The surface we are looking at belongs to a universal stress protein from Myxococcia. It runs along an exposed β-strand near the end of the chain and spreads onto the neighbouring helices and loops. A 77-residue minibinder covers it, laying its own third strand alongside the target's.

The target sequence: MLRLLVALDFSDCSPLTLHTALEVAARAAPAELHLMTVIAPDPDDLASMSSSEHACDELRRLVEAERGHHGHSTDVRLQFSAHPGSSPAEIIVAHARAIRADAVVVGTHGRRGLDRLLLGSVAEAVVRHAPCSVLTVKPPLRHVHVD

The starting binder: SKKAFLLAEFKKILPAKYEKHKVTIKATEDGYFEIFDEDGDLMLTAEVYEKKPGAPFKVVFTAHYTEKSAEKALNNN

Predicted structure:
């Protein structure tokens, strides 16, 4: 059974990143798709647990929005997790190892925008350090001049 | 070879039932590949490299979206 890990940060790139991961998983079915997000650490343990539960609910809502656009079922198991931390790439790589992921799916752009960079620092670090193959998802550039 | 490794990784992620309509893999330089669907449209680019000499290969795929294909992906179906 193929295991994919998709890391989402709720940026403008996240819907395309998730769509791509769902398409890959559906083609590889039966498969597991692990959806993760990294959330800011909170010194209050109770607030941190509530933030993790809220983040997983946001991941579920994003999936339901994508699935509402598809007219057929897939044999894809979904797993959701939220990980407090300040080093998203290290957390993504560690989780990929923990689940023995066959591939990691990440967007090339994060919350800060990447108009100034070709590849975001999180994506670059995941590409460099992941224990498996990586699929990066490159959204269209809004202000690219062709000529 | 890097192309044989790429094909193995591609088949692992995109099973044979989706490969009935052959993809075309075009090397542009050593370890860099363009992957086209049966209609001749670019699906993916891939970089295949050794982390160090003699180490297992690693593949980084990039899925490329234009404004048109992104709109179709998010609004279709």
């Amino acid at each position: 059974m193929l295991r994919l890990l998709v890391a989402l940060d709720f940026s403008d790139c996240s819907p395309l990143t998730l769509h791509t991961a769902l398409e890959v998983a559906a083609r590889a079915a039966p498969a597991e798709l692990h959806l993760m997000t990294v959330i800011a650490p909170d010194p209050d343990d109770l607030a941190s647990m509530s933030s993790s539960e809220h983040a997983c609910d946001e991941l579920r809502r994003l999936v339901e929005a994508e699935r509402g656009h598809h007219g057929h079922s897939t044999d894809v198991r979904l797993q959701f997790s939220a990980h407090p931390g300040s080093s998203p790439a290290e957390i993504i790589v560690a989780h990929a190892r923990a689940i023995r992921a066959d591939a990691v799916v990440v967007g090339t752009h994060g919350r800060r925008g990447l108009d100034r960079l070709l590849l975001g620092s999180v994506a670059e670090a995941v590409v460099r350090h992941a224990p498996c193959s990586v699929l990066t998802v490159k959204p269209p550039l809004r202000h690219v001049h062709v000529d | 070879s890097k192309k044989a490794f790429l094909l193995a990784e591609f088949k692992k992620i995109l099973p044979a039932k989706y490969e009935k309509h052959k993809v075309t893999i075009k090397a542009t330089e050593d370890g860099y590949f363009e992957i086209f669907d049966e209609d001749g449209d670019l699906m993916l680019t891939a970089e295949v490299y050794e982390k160090k000499p003699g180490a297992p290969f690693k593949v980084v795929f990039t899925a490329h979206y234009t404004e048109k294909s992104a709109e179709k992906a998010l609004n279709n179906n």

Every structure here, and every gain, loss or tie, is a computational estimate, not a measurement. Each step makes replacements in the binder and compares the result with the parent, the best design so far.

## Step 1: L14D/K72E

Within the binder, the L14D/K72E change increases predicted affinity for the target. The loop residue L14 rests against target R27, whereas D14 only grazes it, and binder Y18 loses that contact too. Position 72 has no lasting contact either way. Added negative charge may suit a surface bearing arginines, but the contacts don't explain the gain. This variant becomes the parent.

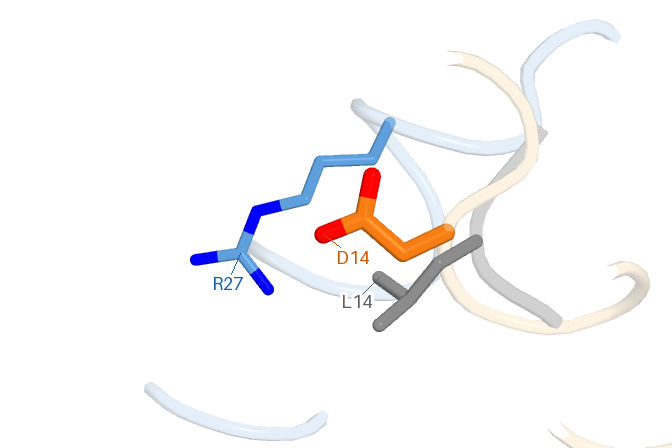
L14D beside target R27, with the old side chain gray, the new one orange and target residues blue. These views use one predicted model apiece and draw its polar contacts as dashes; a bond that most other predictions lack is treated as absent in the text.

## Step 2: K3S/A70L/N76K

Should the binder carry K3S/A70L/N76K, its predicted affinity will hold about steady. In the third helix, L70 meets target L16 and P140 just as alanine does, so the extra bulk finds no new partner. K76 trades a hydrogen bond to target H69 for contact with H70, and position 3 stays off the interface. We keep the parent.

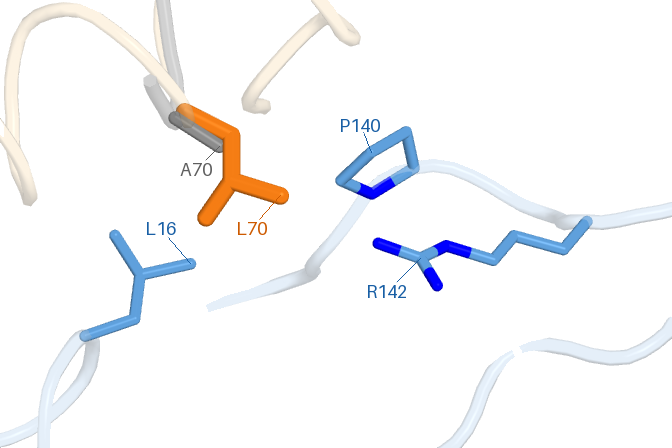
A70L with target L16, P140 and R142.

## Step 3: K12F/V60I/T66F

For the K12F/V60I/T66F variant, the computed strength of binding shrinks sharply. F12 loses lysine's slight contact with target L2 and A28, and F66, like threonine, only brushes P140. I60 adds target V134 to its contact with V127, while binder K58 loses a hydrogen bond to R128. Perhaps two aromatic rings left without real partners are costly. The parent stays.

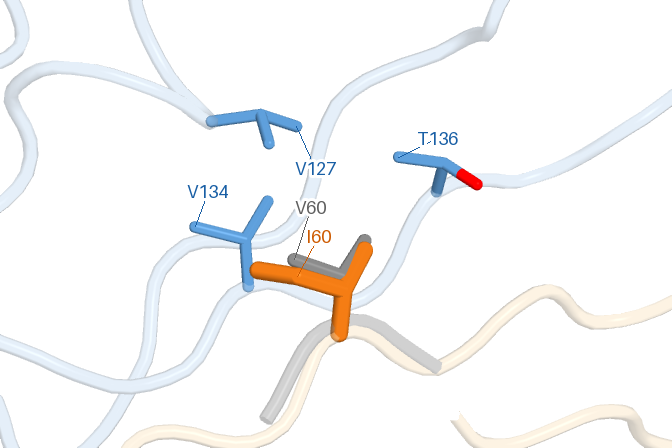
V60I with target V127, V134 and T136.

## Step 4: F61Y/L74Y/N76L

Next to the parent, the F61Y/L74Y/N76L variant is predicted to bind about equally well. Y61 keeps the backbone hydrogen bonds to target V134 and T136 and still lies against L135, so the added hydroxyl seems tolerated. Y74 covers target P15 and L16 as leucine does, although both it and L76 let go of H69. Nothing is carried forward.

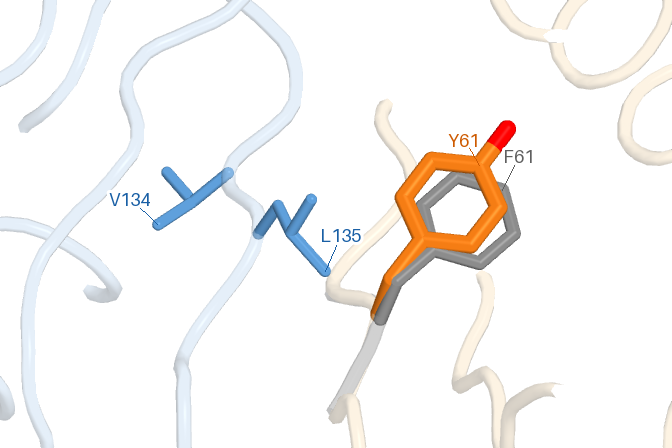
F61Y with target V134 and L135.

## Step 5: D14F/L74K/N76K

The predicted verdict on D14F/L74K/N76K is little change in binding. F14 reaches the hydrophobic target residues V24 and L135, and binder K12 gains a salt bridge with D102. Against that, binder I13 leaves V24, K74 gives up target P15 and L16, and K76 shifts from H69 to H70. Gains and losses may cancel, and the parent stands.

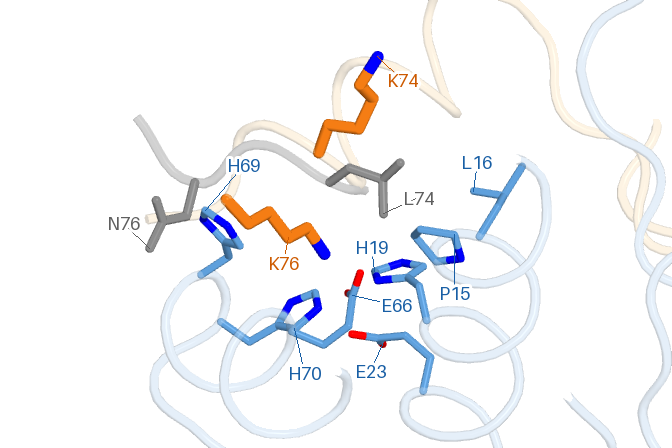
N76K and L74K with target P15, L16, H19, H69 and H70.

## Step 6: K12P/P15V/A63L

The K12P/P15V/A63L change greatly decreases the binder's predicted affinity. L63 keeps its strand pairing and reaches target T20, but the binder shifts position. P12 makes no lasting contact, and V15 loses the proline's hold on target R27 and A28. Adding proline to one helix and removing it from another could distort this region. We discard the variant.

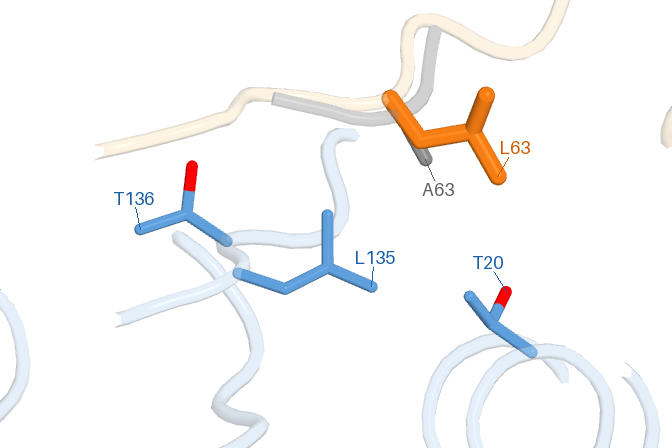
A63L with target T20, L135 and T136.

## Step 7: K12Y/Y65L/N76S

With K12Y/Y65L/N76S, affinity is expected to fall steeply. No reliable bound arrangement emerges, so we can read only the old contacts. Binder Y65 lies against target L16 and V137, hydrogen-bonds to T20 and pairs with the K138 backbone. Leucine has neither the ring nor the hydroxyl, making it a plausible culprit, though positions 12 and 76 change too. The parent remains.

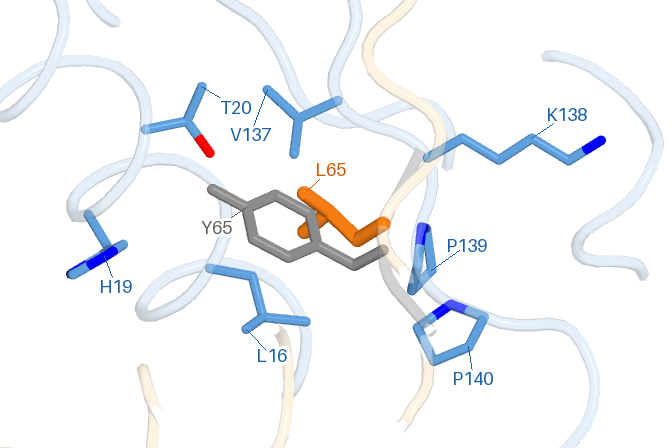
Y65L with target L16, T20, V137 and K138.

## Step 8: I13V/E67I/L74K

For I13V/E67I/L74K, modelled binding strength drops a long way. V13 still touches target V24 and I67 still touches P140, while K74 leaves target P15 and L16. Binder K58 and V59 also lose contacts with C132 and S133. Since K74 is tolerated in step 5, suspicion falls on the other replacements or the combination. None is kept.

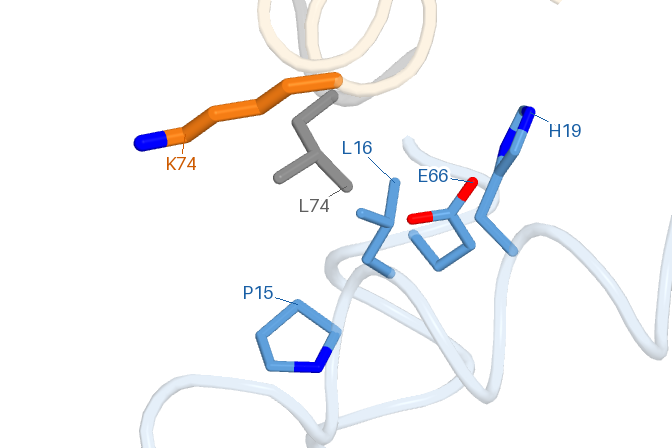
L74K with target P15, L16, H19 and E66.

## Step 9: K58Q/V59N/L74M

Compared with the parent, K58Q/V59N/L74M is predicted to bind far worse. Binder K58 hydrogen-bonds to the backbone of target V127, R128 and A130, where a helix ends. Q58 keeps only V127 of these, adding C132. N59 preserves the strand pairing, and M74 still covers target P15 and L16. Lysine's positive charge probably suits the carbonyls at that helix end better than a neutral amide does. The parent holds.

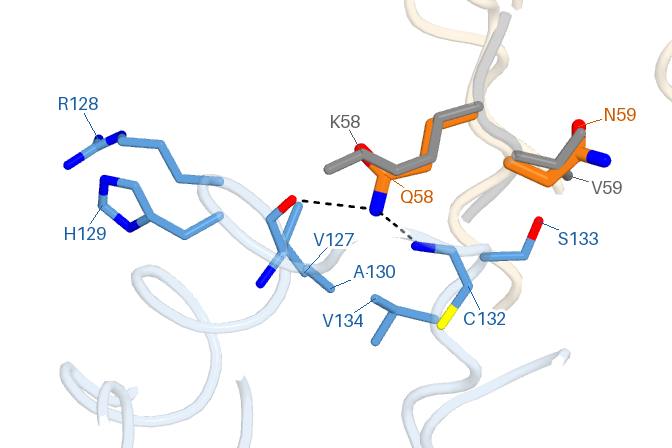
K58Q and V59N with target V127, R128, A130, C132, S133 and V134.

## Step 10: D14F/A55S/N75K

For D14F/A55S/N75K, the computed verdict is roughly steady binding. Again F14 settles against target V24 and L135 and binder K12 pairs with D102, while binder I13 loses V24. The ring may simply be taking over its neighbour's job. Binder K17 also comes near the like-charged R27, and neither S55 nor K75 engages the target. We retain the parent.

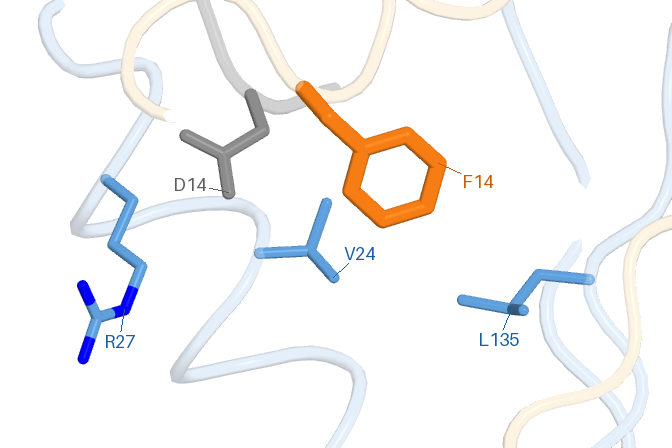
D14F with target V24, R27 and L135.

## Step 11: P15A/A63G

Making the P15A/A63G change lowers predicted affinity by a wide margin. Binder A15 loses the proline's contacts with target R27 and A28, while G63 keeps the backbone bonds to T136 and K138. Both replacements make the chain more flexible, which could add to the cost of lost packing. They are set aside.

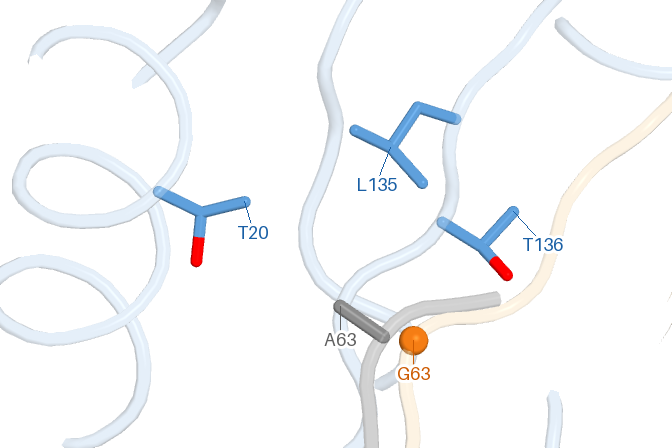
A63G with target T20, L135 and T136.

## Step 12: D14E/V59G/L74I

Should the binder carry D14E/V59G/L74I, its predicted affinity will rise. One carbon longer than aspartate, E14 forms a salt bridge with target R27, and binder E19 joins in. G59 keeps the backbone bonds to target S133 and V134, while I74 loses its contacts. Charge pairing is the likeliest benefit, though it isn't tested alone. This is our new parent.

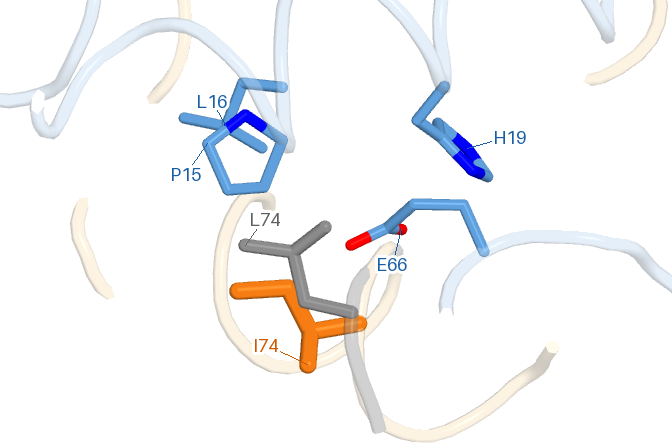
L74I with target P15, L16, H19 and E66.

## Step 13: V23D/G59V/I74L

For the V23D/G59V/I74L variant, the computed strength of binding grows. Two of these replacements restore starting residues: L74 returns to target P15 and L16, and V59 makes the same bonds as glycine but generally favors a strand. D23 has no lasting target contact. Binder K12 gains a salt bridge with D102 while E14 loses its own with R27, so that pairing appears dispensable. We carry this variant forward.

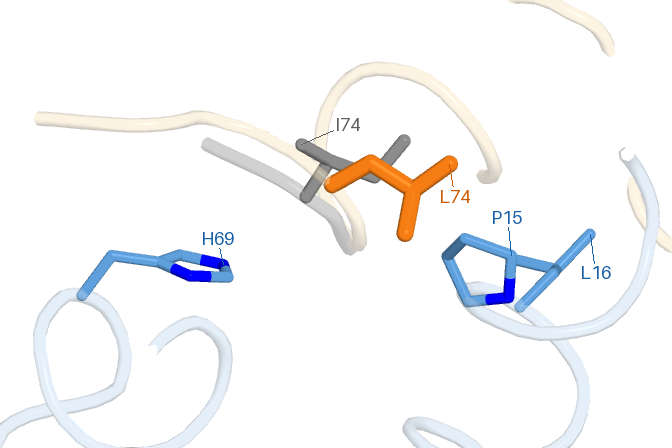
I74L with target P15, L16 and H69.

## Step 14: P15Y/L74Y

Next to the parent, P15Y/L74Y is predicted to bind worse. Binder Y15 contacts target E23 and V24 instead of A28, and Y74 adds H143 to leucine's partners. Binder E9 loses its packing on S133, and K12 its salt bridge with D102. Because Y74 is tolerated in step 4, losing the proline is the likelier cause. The parent stays.

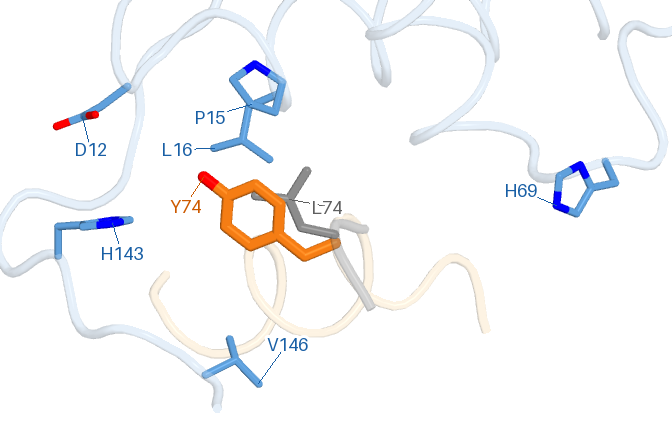
L74Y with target P15, L16, H69 and H143.

## Step 15: Y49W/N75Q

The prediction for Y49W/N75Q is essentially unchanged binding. On the second strand, W49 lies against target V127 and R128 just as tyrosine does, suggesting that either ring serves. Q75 only skims H69. One like-charge approach, binder K51 to target R128, gives way to another, binder K17 to R27. We keep the parent.

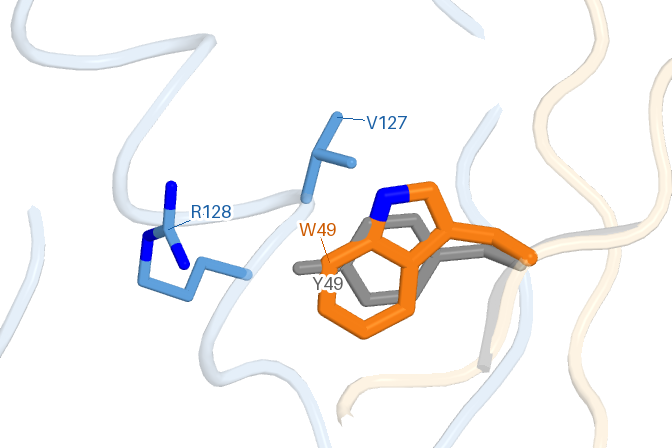
Y49W with target V127 and R128.

## Step 16: I13Y/P15Y/T62F

Within the binder, I13Y/P15Y/T62F greatly decreases predicted affinity. Y13 extends from target A103 to L2, L4, V24 and the D102 backbone, but binder K12 loses its salt bridge there. Y15 leaves A28 and hardly reaches R27. F62 trades a hydrogen bond to target T136 for packing against it and L119. The added bulk apparently cannot make up for the lost proline and polar contacts, and the variant is dropped.

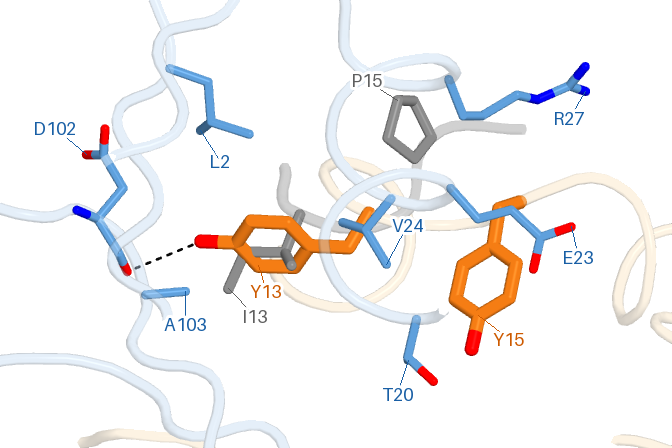
I13Y and P15Y with target L2, V24, R27, D102 and A103.

## What this target wants

The best design comes from step 13. It differs from the start by L14E/V23D/K72E and is predicted to bind far better, with a confidently modelled interface.

Its sequence: SKKAFLLAEFKKIEPAKYEKHKDTIKATEDGYFEIFDEDGDLMLTAEVYEKKPGAPFKVVFTAHYTEKSAEEALNNN

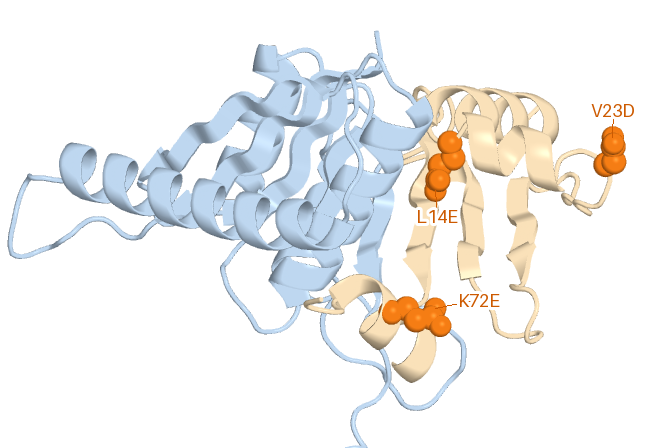
The whole final complex, with the target pale blue, the binder pale orange and side chains that differ from the start as orange spheres.

The predictions favor keeping the central strand, where binder V59, F61 and A63 pair with the backbone of target V134, T136 and K138. Around it, they favor lysine at 58 for the helix end, an aromatic ring at 61 over L135, threonine at 62 for T136, alanine at 63, and tyrosine at 65 for L16, T20 and V137.

On the flanks, they favor binder K12 near target D102, I13 against A103 and P15 against A28. Either tyrosine or tryptophan at 49 covers target V127 and R128. Leucine at 74 suits target P15 and L16, though that position tolerates some variation. All three retained replacements are acidic and none holds a steady final contact, so overall charge may matter too.

Since replacements always come in groups, these preferences remain inferences. The predictions caution most consistently against replacing binder K12 or P15, and against adding bulky hydrophobic side chains merely to make more contacts.